# Side-chain edits in a nanobody against a VRR-NUC protein

The target was a VRR-NUC domain-containing protein from Bacillota, possibly represented here by a single domain. The site spanned a helix, several strands and their adjoining loops.

Target sequence: MLESSLEKRLVRDVEKAGGLCWKIGQNGKPDRMCLLPDGKAVFVEMKRPGEEPRPLQKKMHRRLRSLGFTVEVIDSQEGIEVFIREIRTASLSGLRD

Starting nanobody: QVQLVESGGGLVQPGGSLRLSCAASGSTSGIIAIGWYRQAPGEQRESVASMPILNKPNYADSVKGRFTISRDNAKNTVALQMNSLKPEDTAVYYCHALSIVNGDLPDYWGQGTQVTVSS

Folding the sequences together gives this model.
């Protein structure tokens, strides 16, 4: 499956869950910044199945985490499903809490 | 297009306190994190404290429990309260903003303010 097809699926599913998923076009930066319904910001790096982030990307991920952001690496449709489930679970908890 | 101006640096004895302030102006609506880096002579610039949008502040291990980042009531300002200062905290402190603009993530830097912790 193409990385771009996974990214298109991610955007659609985040929006259906009530979030926003903004494109980042800068080389070496994660593909997306997602704003979630529970009020959190998460950077997402899309990869082909089994592919790891490149050294430049790993360095940027460490930097973003040091600024307090969450960074996820997603390489499959199953990874998207897990991510969306976590969004929905966090939204329910935030609603009660 | 973001301008950052630091203030509050100075000379202080070990164990003392300082409060740094950073005023942001210009195209500030795109800022997604604002905070502080520092650079000692001959060293690499390092993150000290950061206030990302929506998420809780993050701190370098060396300053946890001693430094507190906060947003001032005056809007578009961020402050760094530095307590229990040590000689190793001596550095130029830079205000830093990370923005999201038209799909890019530009960084903006202040000019820096000197903090010196010495007897």
């Amino acid at each position: 499956m193409l990385e771009s097809s996974l990214e298109k699926r991610l955007v659609r599913d985040v929006e259906k869950a009530g979030g926003l998923c903004w494109k980042i076009g800068q080389n070496g930066k994660p593909d997306r910044m997602c704003l979630l319904p529970d009020g959190k910001a998460v950077f997402v790096e899309m990869k082909r199945p089994g592919e790891e982030p490149r050294p430049l990307q790993k360095k940027m991920h460490r930097r973003l985490r040091s600024l307090g952001f969450t960074v996820e690496v997603i390489d499959s449709q199953e990874g998207i499903e897990v991510f969306i489930r976590e969004i929905r679970t966090a939204s329910l908890s935030g609603l009660r809490d | 297009q973001v301008q950052l101006v630091e203030s509050g640096g100075g000379l202080v004895q070990p164990g003392g306190s300082l409060r740094l302030s950073c005023a942001a102006s210009g195209s500030t609506s795109g800022i997604i994190a604002i905070g502080w880096y520092r650079q000692a002579p001959g060293e690499q610039r390092e993150s000290v404290a950061s206030m990302p949008i929506l998420n809780k502040p993050n701190y370098a291990d060396s300053v946890k429990g001693r430094f507190t980042i906060s947003r001032d009531n005056a809007k578009n300002t961020v402050a760094l309260q530095m307590n229990s200062l040590k000689p190793e905290d001596t550095a130029v402190y830079y205000c830093h903003a990370l923005s999201i603009v038209n799909g890019d993530l530009p960084d903006y830097w202040g000019q820096g303010t000197q903090v010196t912790v010495s007897s």

Residues are numbered sequentially along each chain, without an antibody numbering scheme. On the target, the helix presented R63, L64, S66 and L67; the strands included W22, M33, A41 and F43; and the loops supplied I24–Q26, G68 and F69.

Every structure and outcome below reflects a prediction rather than a laboratory measurement. Each variant was made from, and compared with, the best design so far, called the template.

## 1. S50R/L54Y

This CDR2 pair was predicted to diminish binding. Binder S50 had hydrogen-bonded to the backbone of target L67, while binder L54 lay against target G39 and K40. Larger side chains may have crowded these spots, but the variant had no reliable pose to show how.

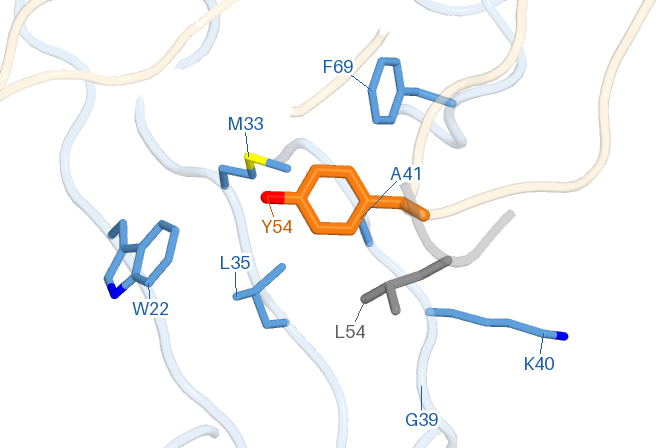
L54Y near target G39 and K40, overlaid on the template's pose, with the old side chain gray, the new one orange and target residues blue. Dashes in these pictures mark polar contacts in a single prediction; some don't hold up in repeat predictions, and the text doesn't count them.

## 2. S50F/L105W

Predicted binding fell with these aromatic edits in CDR2 and CDR3. Phenylalanine lacked the serine's hydroxyl, and tryptophan replaced a leucine nestled against target I24, K29 and F43. Either could have disturbed the fit, and the nanobody's placement became uncertain.

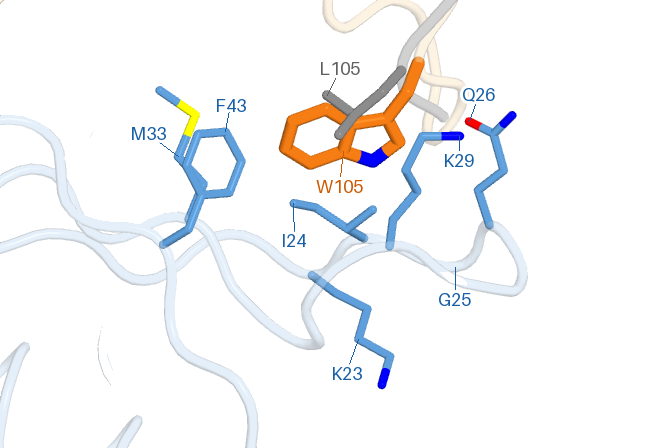
L105W near target I24, K29 and F43, overlaid on the template's pose.

## 3. P52G/N58Q

Together, these CDR2 edits diminished predicted binding. Binder P52 had rested on target G68 and F69, and binder N58 had hydrogen-bonded to the backbone of target S66. No dependable pose emerged; glycine may have loosened the loop, or glutamine may have been too long.

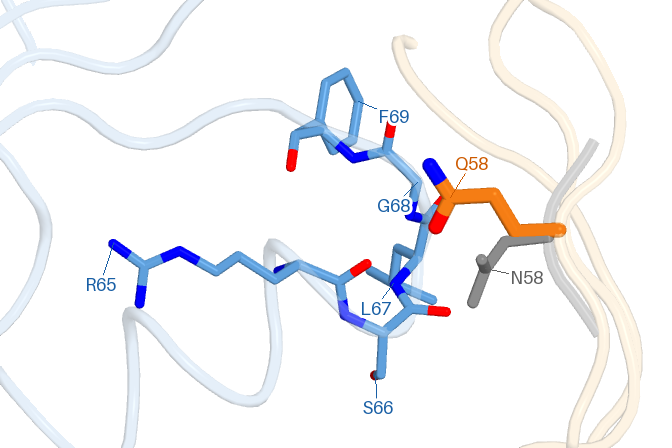
N58Q near target S66 and G68, overlaid on the template's pose.

## 4. D104E

This CDR3 edit was predicted to boost binding greatly. Aspartate had only grazed target Q26, whereas glutamate packed against it. With charge unchanged, the extra methylene probably supplied useful reach. The variant became the template.

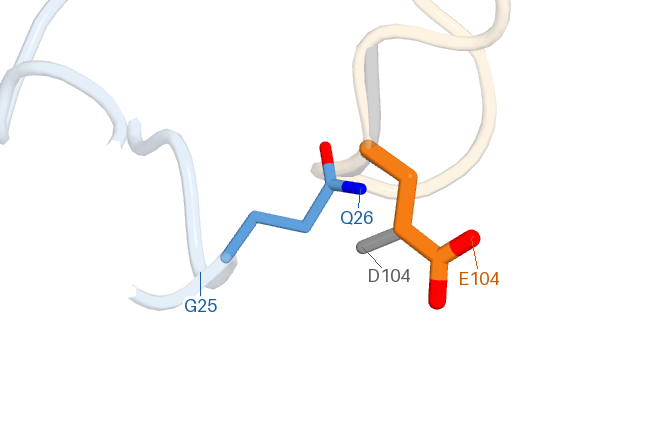
D104E beside target G25 and Q26.

## 5. L54G/L98M

A boost in predicted binding followed these CDR2 and CDR3 edits, and both were carried forward. Methionine settled against target L64 and L67, which leucine had hardly reached, perhaps because an unbranched chain adapted better to that hydrophobic surface. Glycine gave up the old packing on target L35, G39 and K40. Nearby, binder I53 shifted from target M33 to A41, and binder N55 lost its hydrogen bond to the A41 backbone. Neither edit could be credited alone.

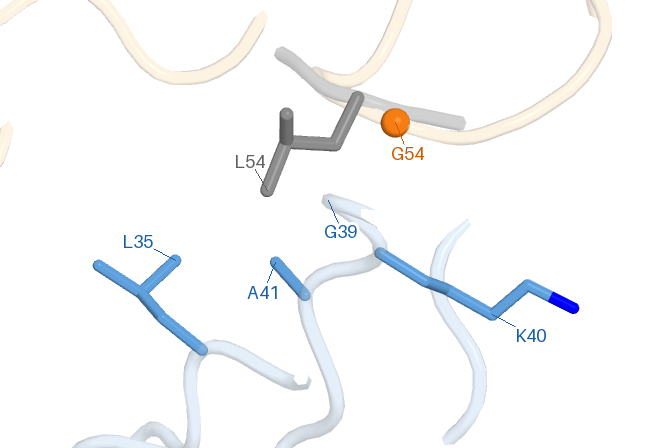
L54G beside target L35, G39, K40 and A41.

## 6. I32R/E104L

Binding was predicted to diminish sharply with this CDR1 and CDR3 pair. Arginine put a charge where isoleucine had met the nonpolar target residues M33 and F69, while leucine replaced the glutamate beside target Q26. Both were plausible mismatches, though no trustworthy pose was obtained.

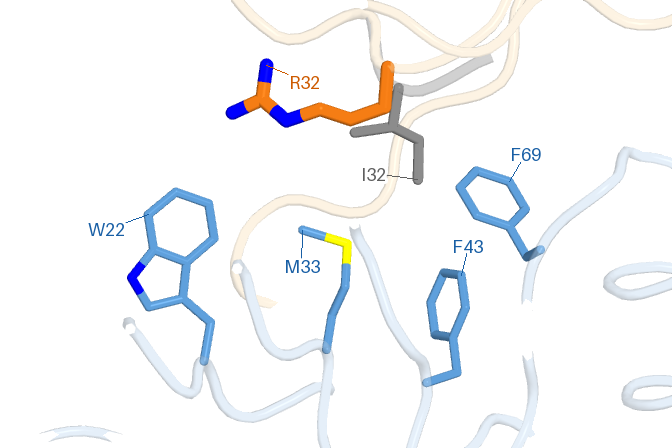
I32R near target M33 and F69, overlaid on the template's pose.

## 7. G103Q

On its own, this CDR3 edit greatly diminished predicted binding. Binder G103 had formed a backbone-to-backbone hydrogen bond with target G25. The variant could not be placed reliably, suggesting that this close approach needed glycine's small size or conformational freedom.

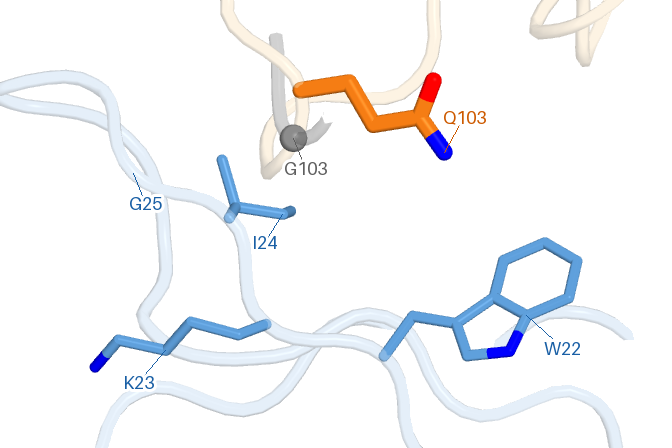
G103Q near target I24 and G25, overlaid on the template's pose.

## 8. S50Q

The prediction for this CDR2 edit was a steep drop in binding. Glutamine still packed against target L67 but lost serine's hydrogen bond to its backbone. Polarity alone was apparently insufficient; the donor probably had to sit on a short side chain.

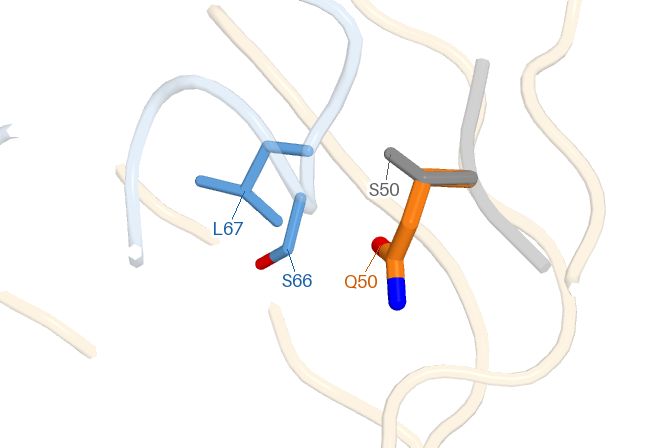
S50Q beside target S66 and L67.

## 9. K56R/N58A

These CDR2 edits were predicted to boost binding, and both entered the template. Neither lysine nor arginine at binder position 56 touched the target consistently. Alanine surrendered asparagine's hydrogen bond to the target S66 backbone and merely brushed S66–G68. The contacts did not explain the gain, although that bond was evidently dispensable.

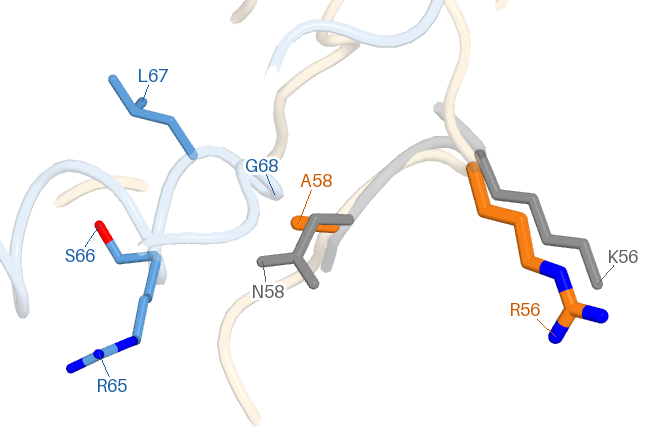
N58A and K56R, with target R65–G68.

## 10. D107W

Predicted binding diminished markedly after this CDR3 edit. Tryptophan packed on target R63 and L67, but the aspartate's salt bridge to R63 disappeared, as did hydrogen bonds to it from binder Y37 and H96. Binder M98 gained contact with target F43 and F69, and binder L105 with target K29. This packing apparently could not replace the polar network around the arginine.

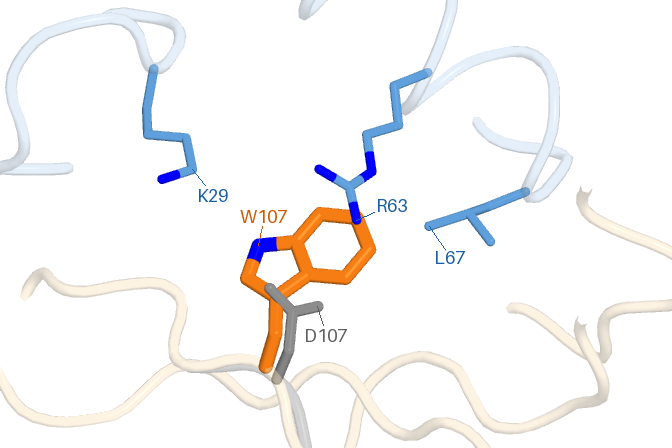
D107W with target K29, R63 and L67.

## 11. I100T/E104D

This CDR3 pair was predicted to diminish binding greatly, and left the pose unresolved. Threonine offered less hydrophobic surface than the isoleucine that had lain against target W22 and M33. Aspartate reversed the favorable edit beside target Q26, so the loss could not be assigned to threonine alone.

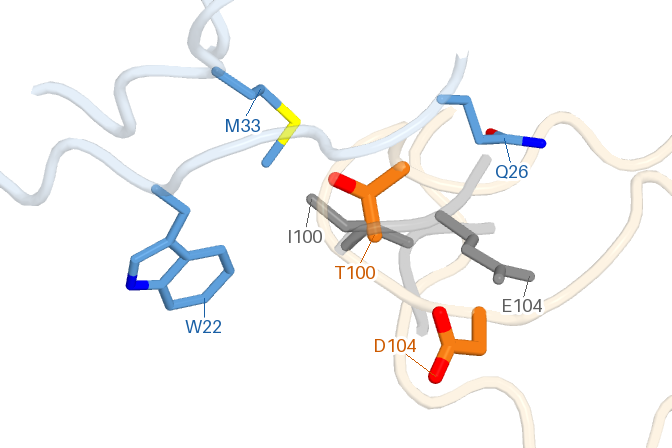
I100T and E104D near target W22, Q26 and M33, overlaid on the template's pose.

## 12. M98F

Phenylalanine at this CDR3 position diminished predicted binding. It kept methionine's contacts with target L64 and L67 and added F69, while binder L105 gained target K29. The contacts offered no clear cause, though a rigid ring may have fitted less comfortably.

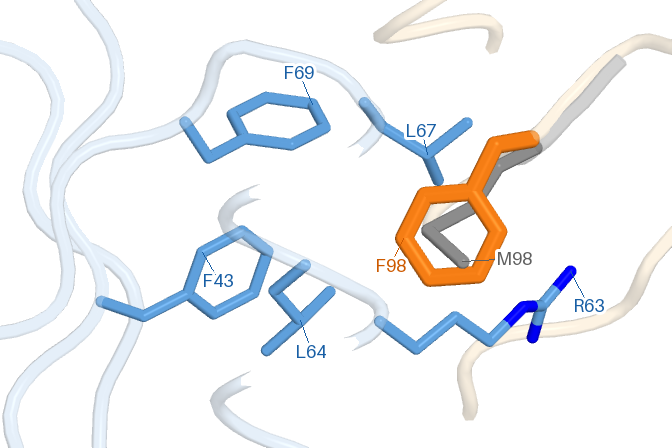
M98F among target F43, L64, L67 and F69.

## 13. S50D

A large loss of binding was predicted for this CDR2 edit, and no convincing pose remained. Aspartate was short but, when charged, could not donate a hydrogen bond to the target L67 backbone. As with the earlier replacements here, the missing hydroxyl was a likely factor.

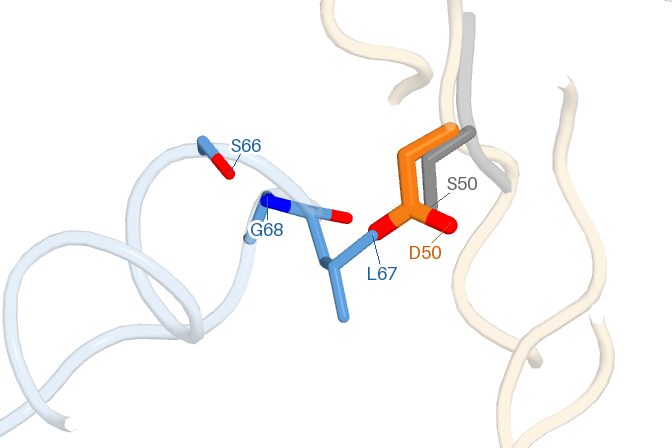
S50D near target S66–G68, overlaid on the template's pose.

## 14. I53V/L105F

Combining these CDR2 and CDR3 edits strongly diminished predicted binding. Binder I53 had touched target A41; binder L105 had packed on target I24 and F43, its backbone hydrogen-bonding to Q26. Valine may have fallen short or phenylalanine been too bulky, but the pose was too uncertain to tell.

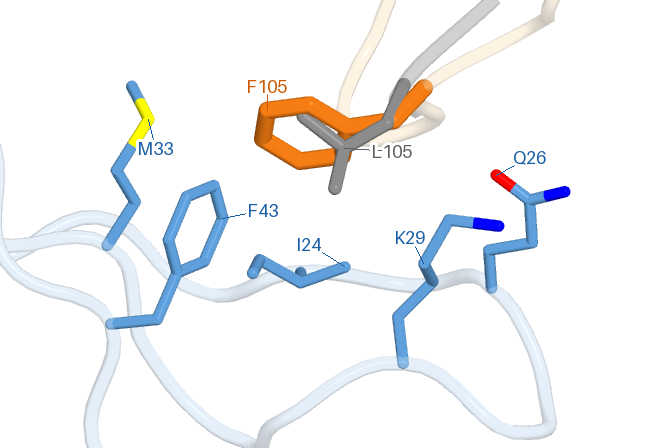
L105F near target I24, Q26 and F43.

## 15. I53F/G103S

Binding was predicted to fall substantially with this CDR2 and CDR3 pair. A ring replaced the isoleucine against target A41, and serine added a side chain beside target G25. The loss of a well-defined pose echoed G103Q, although I53F may also have contributed.

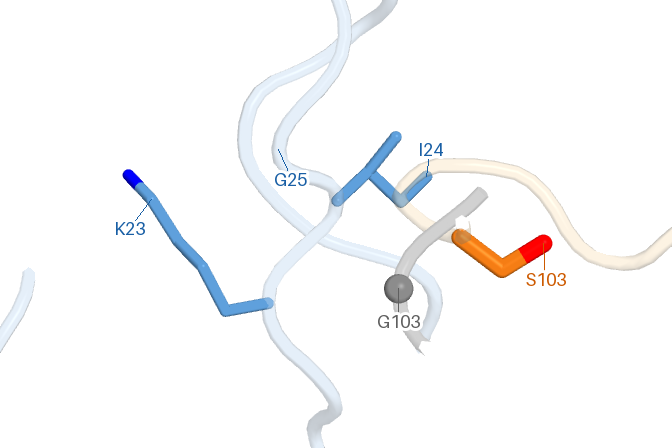
G103S near target K23–G25.

## 16. P52V

This CDR2 edit was predicted to diminish binding. Valine retained proline's contacts with target G68 and F69 and added L67, but binder H96 and M98 both lost their packing on L67. Binder L105 gained target K29. Proline may have held the loop in a shape that better suited its neighbors.

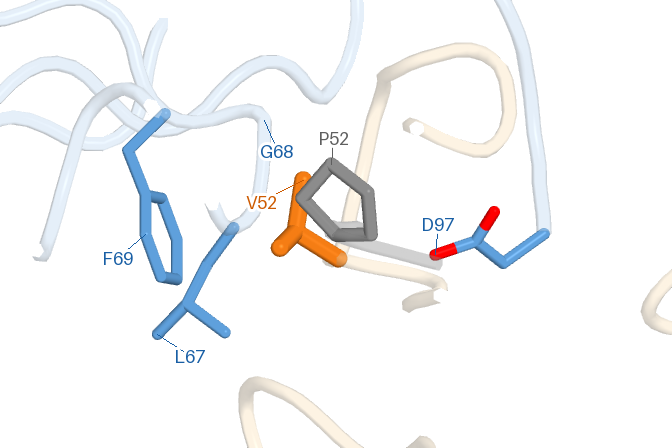
P52V beside target L67, G68 and F69.

## 17. G103V/E104S

These adjacent CDR3 edits greatly diminished predicted binding, leaving no credible pose. Valine introduced branching where glycine had approached target G25, and serine lacked glutamate's reach toward target Q26. Both fitted earlier patterns, but their effects could not be separated.

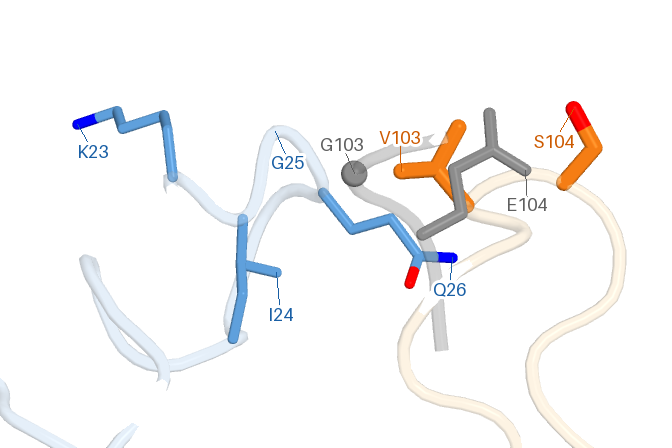
G103V and E104S near target G25 and Q26, overlaid on the template's pose.

## The resulting design

The best design was variant 9, carrying L54G/K56R/N58A/L98M/D104E. Its modelled interface was well defined, and it was predicted to bind far better than the starting nanobody.

Final nanobody: QVQLVESGGGLVQPGGSLRLSCAASGSTSGIIAIGWYRQAPGEQRESVASMPIGNRPAYADSVKGRFTISRDNAKNTVALQMNSLKPEDTAVYYCHAMSIVNGELPDYWGQGTQVTVSS

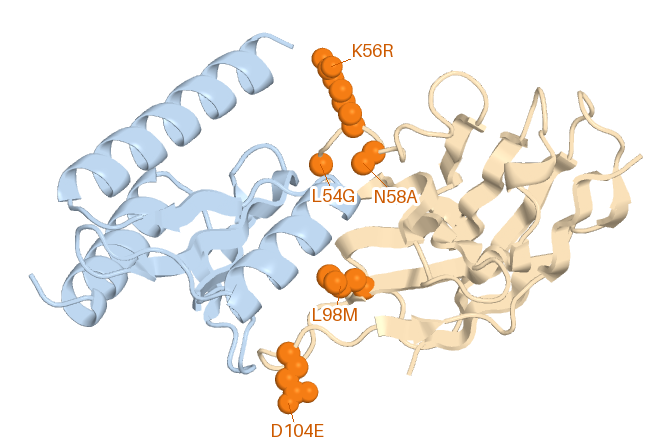
The final complex, with the target pale blue, the binder pale orange and side chains differing from the start as orange spheres.

## What the predictions favored

At the target's helix, the predictions favored a polar network around R63, formed by binder D107, Y37 and H96, and a small hydroxyl at binder position 50 for the L67 backbone. At the target's G25–Q26 loop, they favored glycine at binder position 103 and the longer acidic side chain, glutamate, at 104.

Elsewhere, the preferred side chains were nonpolar and moderate in size: binder I32 against target M33 and F69, P52 against G68 and F69, I53 against A41, M98 against L64 and L67, I100 against W22 and M33, and L105 against I24 and F43. Of these, only P52 and M98 were tested singly. Small residues at binder positions 54 and 58 and arginine at 56 were accepted, though only in paired edits.

The predictions argued against replacing binder S50, adding a side chain at G103, or trading the D107 salt bridge for packing. Every variant that introduced an aromatic ring fared worse, and additional contacts did not by themselves mean stronger predicted binding.